User: The target is a PaaI family thioesterase from Bacillota.

Target sequence: MPNIEKLKQFFAKDLFALSLGIEIVDIKEHQATCELILKETHYNAGGSVQGGVLFTLGDFAFAVASNSAGFLTVSLNNTISYFSPPKGNKLTATATRLNSTKRTCIYEVSLLDTYDTLVAKMTVTGYIKDIPLDVV

Starting nanobody, numbered sequentially along the chain: QVKLEESGGGLVQAGGSLRLSCAASGSISSIDNMGWFRQAPGKEREFVADIDWKSGRTYYADSVKGRFTIYRDNYKNTVYLQMNSLKPEDTAVYYCNAFAGRGGKSYWGQGTQVTVSS

Folding the sequences together gives this model.
């Protein structure tokens, strides 16, 4: 079973995600929910949410969910589709495992705005390294 | 710029009710949504409720669903939070938030204390 405090301690070293304000909200076996409160630094020159912010939030949720199994797991491929501009100032990403082999995993990440509108979706293929993590 | 003036906090017994108000003034035409966050001692600021200014669509944290109601008065540019069935766990400083979705600008009130005694 994943240890949420050990996972939070491990991911506290991700200074890039912290600089964006990404927070872990919930961790379950092979599932994680992360959120982000939008601020000016998350917007592009045109006044819209930077697509990279959505990508990073979703990728971080994948990382939390996949590494919760106790082995270092990295992204091999990320595909994101952007459906609509987010409304409100909160973004929520939930990563859920679709399938796994000994060395690979496939996750789906749903990105919701404040009003639970699906604003983006990711599919992530991960590689499971034979490197144990002290997170269980 | 946008200024937010909060009122309505106070001390109340468990099971009681309070209504918070937040009046917006200034460059308010840019505001997409308004809402409430709260921060209890030793805890992080957490989302409570939000209302989309144009559509009136609302969203609530799970911990307050069914007990709190957010609503607006467009003529007064004011948002209200009706808090019913208050619990000691609701004790916090409540902050009004207004958000300009274009450009991502947030405006915050000074906060109003809500204390729920058992």
């Amino acid at each position: 079973m994943p240890n949420i405090e050990k996972l939070k301690q491990f991911f506290a070293k991700d200074l890039f995600a912290l600089s964006l304000g990404i927070e872990i909200v919930d961790i379950k076996e092979h599932q994680a929910t992360c959120e982000l409160i939008l601020k000016e630094t998350h917007y592009n020159a045109g006044g819209s949410v930077q697509g990279g912010v959505l990508f990073t939030l979703g990728d971080f949720a994948f990382a939390v969910a996949s590494n919760s199994a106790g082995f270092l797991t990295v992204s091999l491929n990320n595909t994101i589709s952007y459906f609509s501009p987010p409304k409100g100032n909160k973004l929520t990403a939930t990563a859920t495992r679709l399938n796994s082999t000994k060395r690979t995993c496939i996750y789906e990440v749903s990105l919701l705005d404040t009003y639970d509108t699906l604003v983006a979706k990711m599919t992530v293929t991960g590689y499971i390294k034979d490197i144990p993590l002290d997170v269980v | 710029q946008v200024k937010l003036e909060e009122s309505g906090g106070g001390l109340v017994q468990a099971g009681g009710s309070l209504r918070l108000s937040c009046a917006a003034s200034g460059s308010i035409s840019s505001i997409d949504n308004m809402g409430w966050f709260r921060q209890a001692p030793g805890k992080e600021r957490e989302f409570v409720a939000d209302i989309d200014w144009k559509s009136g669509r609302t969203y609530y944290a799970d911990s307050v669903k069914g007990r709190f109601t957010i609503y607006r008065d467009n003529y007064k540019n004011t948002v209200y939070l009706q808090m019913n069935s208050l619990k000691p766990e609701d004790t916090a400083v409540y902050y009004c938030n207004a958000f300009a979705g274009r450009g991502g600008k947030s405006y915050w009130g000074q906060g109003t204390q809500v204390t729920v005694s058992s």

Expert: All structures here are predicted, and every verdict on binding comes from scoring their interfaces rather than from measurement.

User: The first candidate combines S29F and N33T in CDR1 with R102W in CDR3. How does it fare?

Expert: It scores below the starting design, which remains the current lead. Originally, S29 has no consistent target contact, N33 grazes target G88, N89 and Y115, and R102 hydrogen-bonds to the target's G46 backbone and rests against G47. The candidate cannot be placed reliably, so no single substitution can be blamed.

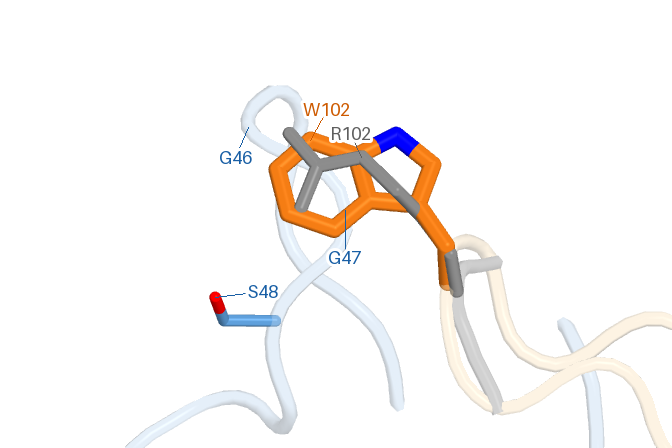
R102W beside target G46, G47 and S48, with the old side chain gray, the new one orange and target residues blue. Only one of the repeated predictions is pictured each time, with dashes for its possible hydrogen bonds; the description keeps to bonds found in a majority of the models.

User: What about N33S, D52F in CDR2, and F99Q in CDR3?

Expert: The set is computed to be unfavorable. In the current lead, N33 is peripheral, D52 lies against target Y115 with a backbone hydrogen bond, and F99 nestles among target L38, Y43, G88 and N89. Giving up that aromatic ring may hurt, but the new pose is too uncertain to tell.

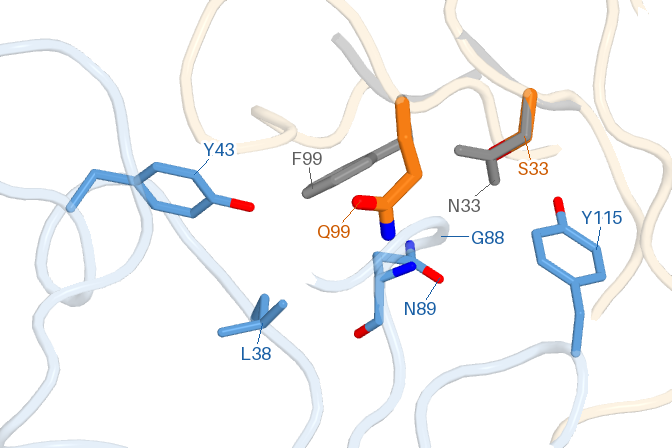
F99Q and N33S overlaid on the earlier pose, with target L38, Y43, G88, N89 and Y115.

User: And G103K alone?

Expert: It is predicted to be deleterious. Binder G103, in CDR3, hydrogen-bonds to target G47, backbone to backbone. With lysine there is no dependable pose. Glycine permits close approaches and unusual backbone angles, which this contact may require.

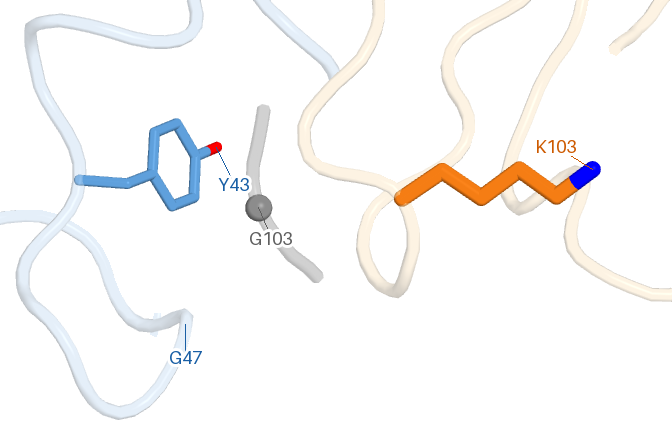
G103K overlaid on the earlier pose, near target Y43 and G47.

User: How does the uncharged G103Q compare?

Expert: It also scores below the current lead, with an uncertain placement. Glutamine and lysine both replace the glycine that pairs with target G47, so the likely problem is size or backbone freedom rather than charge.

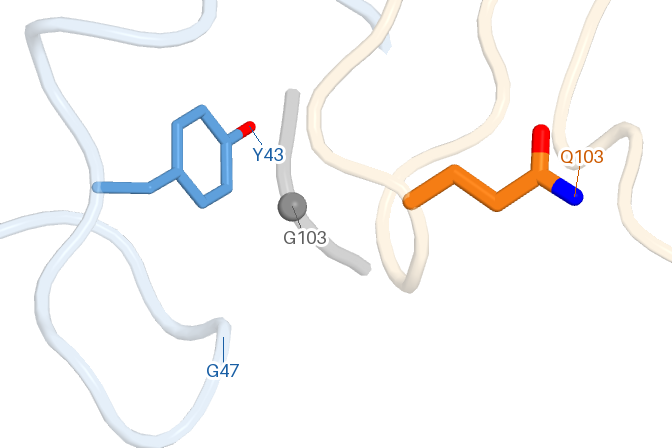
G103Q overlaid on the earlier pose, near target Y43 and G47.

User: What happens with G103Y and G104L together?

Expert: The pair is computed to be unfavorable. In the current lead, these glycines hydrogen-bond through their backbones to the backbones of target G47 and E40, respectively. No clear pose emerges with the bulky replacements. That fits a need for glycine at 103, though the effect of G104L cannot be separated.

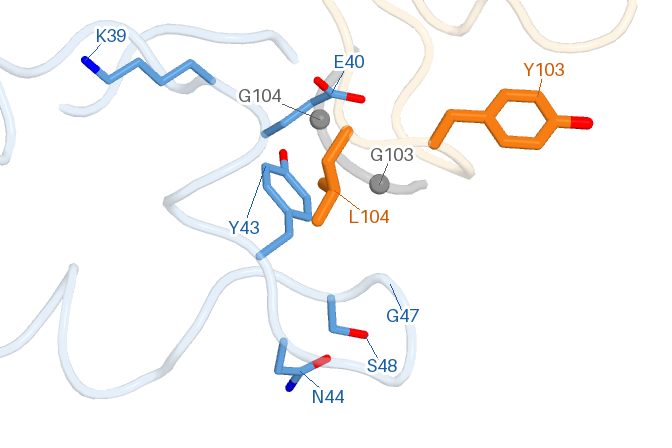
G104L and G103Y overlaid on the earlier pose, among target K39, E40, Y43, N44, G47 and S48.

User: Next are I28V and N33S in CDR1, with D52L.

Expert: These are predicted to be deleterious together. Binder I28 has no regular target contact and N33 only a faint one, while D52 sits against target Y115. That makes the swap of aspartate for hydrophobic leucine a suspect, but the unreliable pose cannot confirm it.

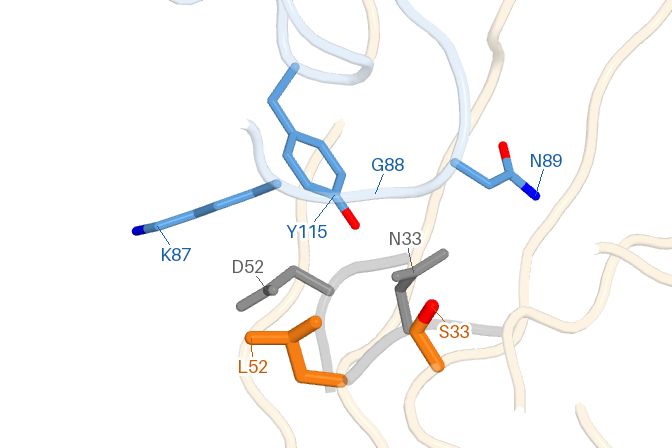
D52L and N33S with target K87, G88, N89 and Y115.

User: What does F99Y do?

Expert: It scores below the current lead. Binder F99 fits against target L38, Y43, G88 and N89, whereas the tyrosine version has no trustworthy placement. Only a hydroxyl is added, so the site may lack room for it or a partner to hydrogen-bond with it.

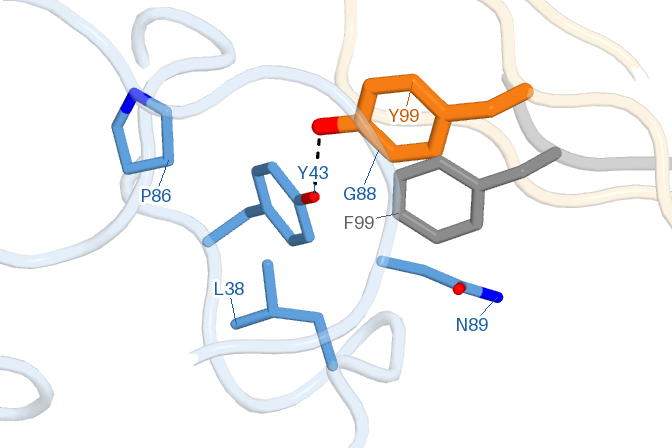
F99Y among target L38, Y43, P86, G88 and N89.

User: And D50N and Y59N in CDR2, plus K105S in CDR3?

Expert: The combination is computed to be unfavorable, leaving the starting design as the current lead. Binder D50 contacts target T114 and hydrogen-bonds to Y115, Y59 covers target T114, Y115 and D116, and K105 forms a salt bridge with target E40. Serine cannot keep that bridge, but with the pose unresolved, any of the substitutions could be responsible.

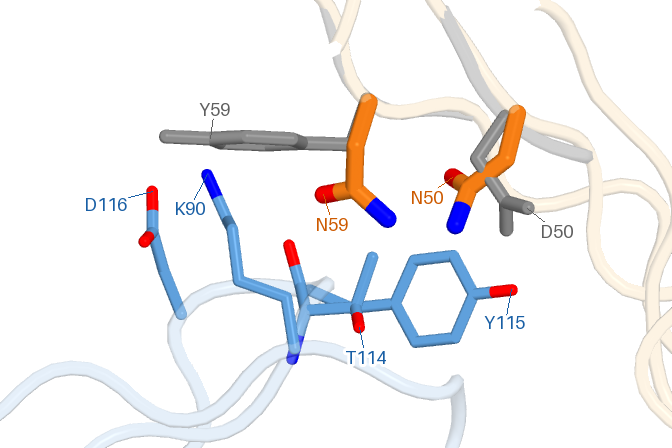
Y59N and D50N overlaid on the earlier pose, with target K90, T114, Y115 and D116.

User: How about I51V and Y59S in CDR2, with R102W?

Expert: This candidate scores above the starting design and becomes the current lead. Binder S59 gives up tyrosine's contact with target D116, but stays against T114 and Y115 and gains a hydrogen bond to the T114 backbone. A short hydroxyl side chain plausibly suits that close approach. W102 rests on target G47 without arginine's bond to G46, and V51, like isoleucine, only brushes target Y115. Framework F47 of the binder also gains contact with target K90. The credit belongs to the whole set.

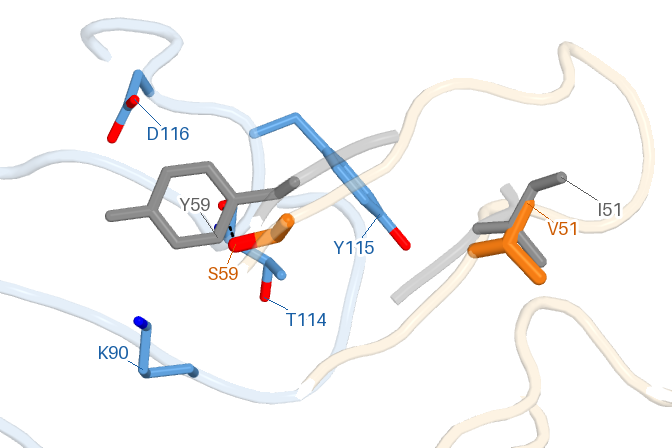
Y59S and I51V with target K90, T114, Y115 and D116.

User: What does N33S do by itself on that background?

Expert: It is predicted to be beneficial and is carried forward. Binder N33 skims target G88, N89 and Y115, while serine skims just G88 and Y115. Elsewhere, framework E44 is no longer close to the like-charged target E23, and binder F99 loses contact with target L38. These shifts do not clearly explain the gain. Since N33S also appeared in lower-scoring candidates, its companions or the different background probably mattered there.

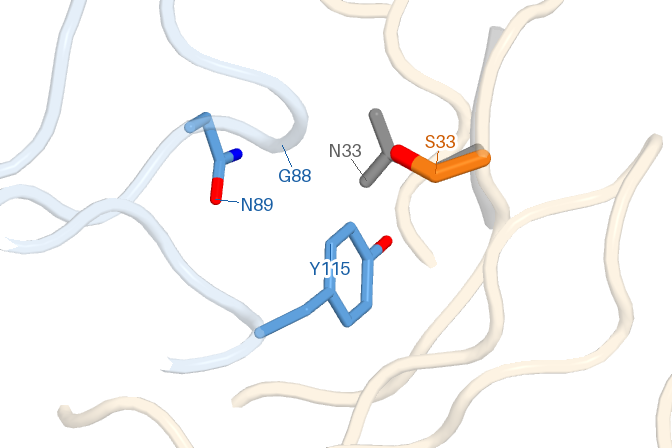
N33S near target G88, N89 and Y115.

User: What about S59N with W102H?

Expert: The pair scores far below the current lead. Binder N59 still touches target T114 and Y115 but loses serine's hydrogen bond to the T114 backbone. W102, which in the current lead's model contacts target G46 and G47 and bonds to the G46 backbone, becomes a histidine touching only G47.

The binder's framework suffers too: F37 leaves target I37, F47 leaves target K90 and T114, and E44 again nears target E23. A new hydrogen bond from binder D32 to the target's G88 backbone apparently cannot compensate.

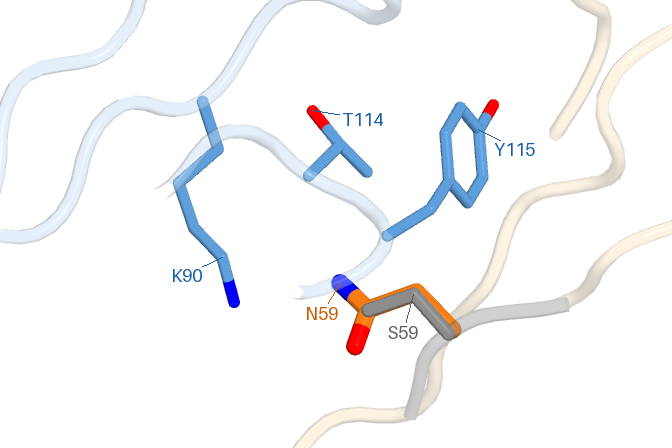
S59N beside target K90, T114 and Y115.

User: And D50E with G101N in CDR3?

Expert: Together they are computed to be favorable, giving a new current lead. Binder D50 touches target T114 and hydrogen-bonds to Y115. Glutamate, one carbon longer, trades that bond for hydrogen bonds to target N89, including its backbone, and lies against G88, N89 and T114. Where G101 only grazed target Y43 and G47, asparagine meets K87 and hydrogen-bonds to the G88 backbone.

Both polar side chains thus engage the same target loop, which probably explains the gain, though neither is tested alone. It comes despite binder E44 returning near target E23.

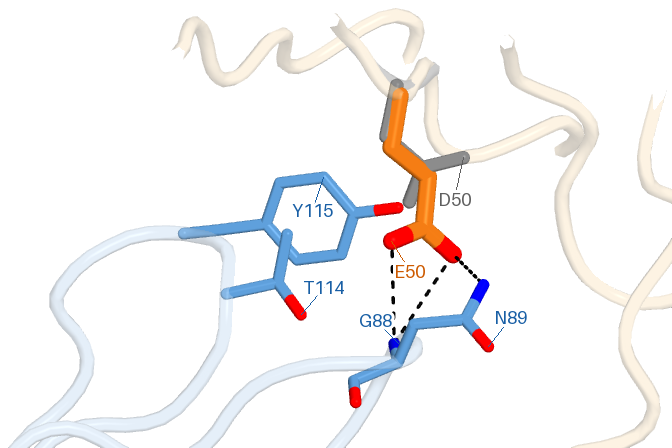
D50E with target G88, N89, T114 and Y115.

User: How do R57K in CDR2, G104D and K105I fare?

Expert: They are predicted to be strongly deleterious, with no credible pose. In the current lead, binder R57 lies along target Y115 and hydrogen-bonds to its backbone and to T117. G104 now only skims target K39, E40 and Y43, and K105 hardly reaches E40. Putting aspartate near E40 while removing a lysine could cause repulsion, but the substitutions cannot be disentangled.

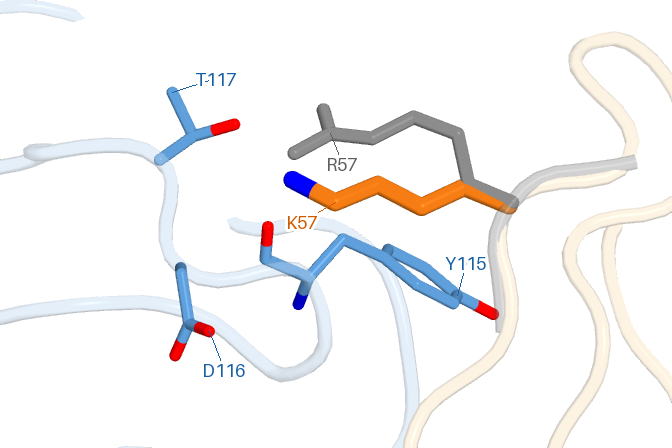
R57K overlaid on the earlier pose, with target Y115, D116 and T117.

User: What about R57Y with G104H?

Expert: This scores far below the current lead and cannot be positioned with confidence. It replaces the arginine bonded to target Y115 and T117 and puts a ring on the glycine bordering target K39, E40 and Y43. This result alone cannot say which matters more.

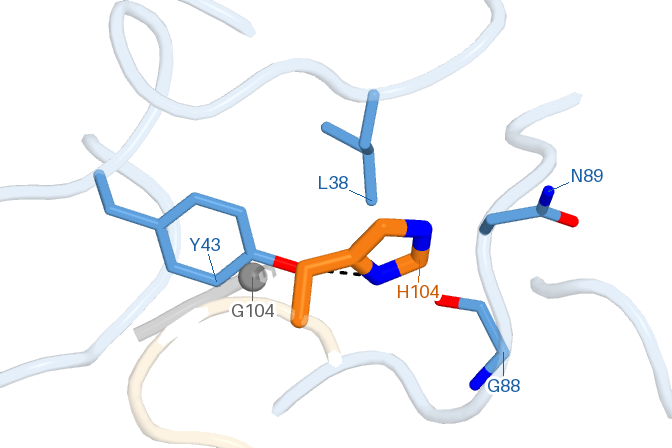
G104H near target L38, Y43, G88 and N89.

User: And S33T?

Expert: It is computed to be unfavorable. Binder S33 makes only glancing contact with target G88 and Y115, whereas threonine presses against Y115. The contacts do not explain the drop, but serine outscoring both asparagine and threonine suggests a preference for a small side chain.

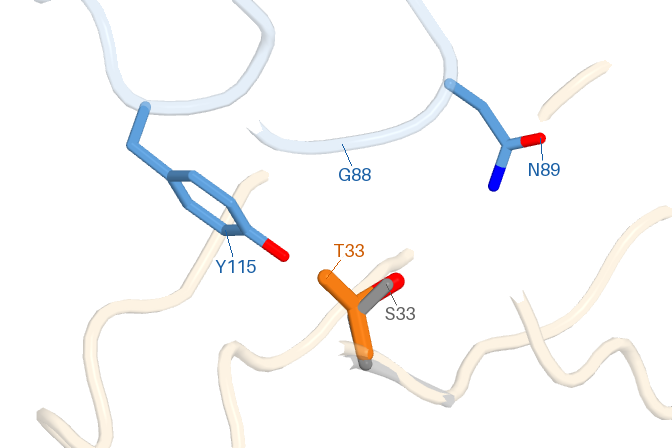
S33T near target G88, N89 and Y115.

User: What does D52R do?

Expert: It is predicted to be strongly deleterious. Binder D52 rests against target Y115 and makes a backbone hydrogen bond with it, while the arginine version has no reliable pose. Phenylalanine and leucine here also appeared in lower-scoring candidates, so the position may need a compact, polar or acidic side chain.

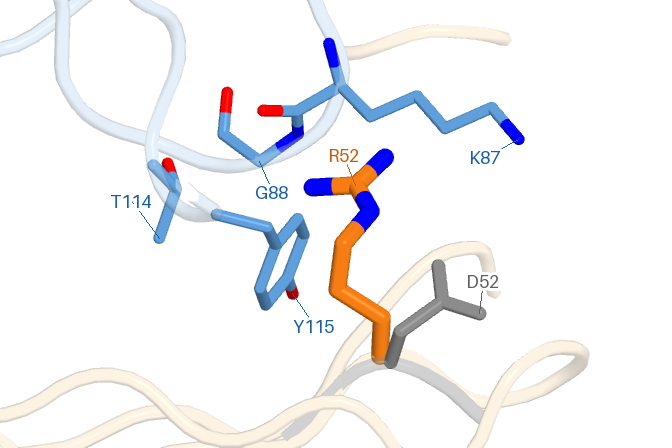
D52R overlaid on the earlier pose, with target K87, G88, T114 and Y115.

User: How does R57Y fare alone?

Expert: It is predicted to be neutral, and the current lead keeps R57. Tyrosine stays against target Y115 but loses the hydrogen bonds to that residue's backbone and to T117, while binder E44 moves away from target E23. Those bonds therefore seem dispensable. The result also points to G104H, alone or in combination, as the source of the pair's large drop.

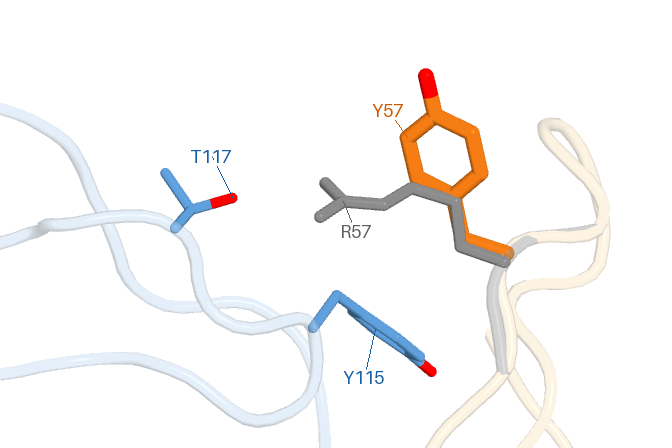
R57Y beside target Y115 and T117.

User: And V51W, F99Y and N101Y together?

Expert: They score far below the current lead, and the pose is uncertain. Binder V51 only brushes target Y115, F99 lies against target G88 and N89, and N101 contacts target K87 and bonds to the G88 backbone. Enlarging them all may crowd the interface. F99Y was already unfavorable alone, but the others' shares are unknown.

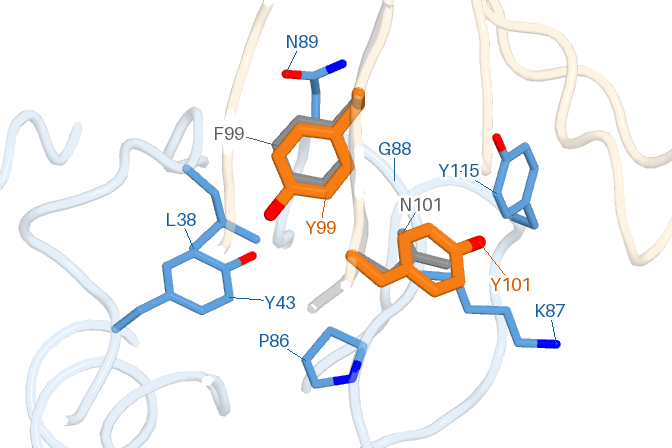
F99Y and N101Y overlaid on the earlier pose, among target L38, Y43, P86, K87, G88, N89 and Y115.

User: Which design is best overall?

Expert: It is the one carrying N33S, D50E, I51V, Y59S, G101N and R102W. It scores far above the starting design, and its interface is predicted with confidence.

Final sequence: QVKLEESGGGLVQAGGSLRLSCAASGSISSIDSMGWFRQAPGKEREFVAEVDWKSGRTSYADSVKGRFTIYRDNYKNTVYLQMNSLKPEDTAVYYCNAFANWGGKSYWGQGTQVTVSS

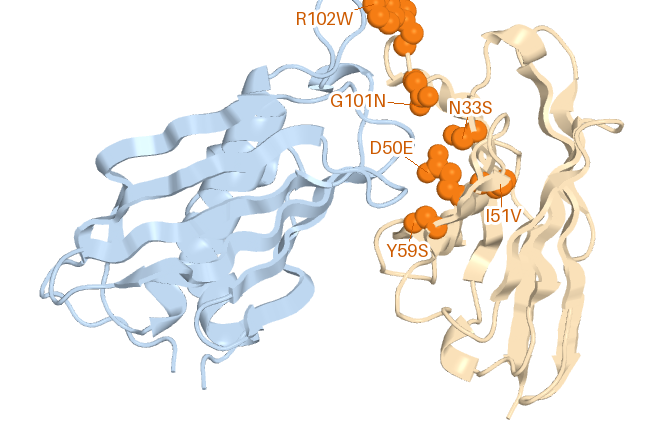
The final complex, with the target pale blue, the binder pale orange and side chains that differ from the start as orange spheres.

User: What does this target want from a binder?

Expert: The predictions favor short polar groups that reach loop backbones, supported by aromatic contacts. At the target's K87 to N89 loop, they favor binder E50 and N101 as a pair, alongside N97 bonding to N89 and phenylalanine at 99. At target T114 and Y115, they favor keeping binder D52, with serine at 59 and a small serine at 33. Position 57 accepts arginine or tyrosine against Y115.

At target G46 and G47, the best design uses binder W102 and the backbone of G103, while framework F37 and F47 meet target I37 and K90. The preferences at 50, 59, 101 and 102 rest on combined substitutions only.

The predictions argue against replacing binder G103, and probably G104, with larger residues, and against tyrosine at 99, arginine at 52 or threonine at 33.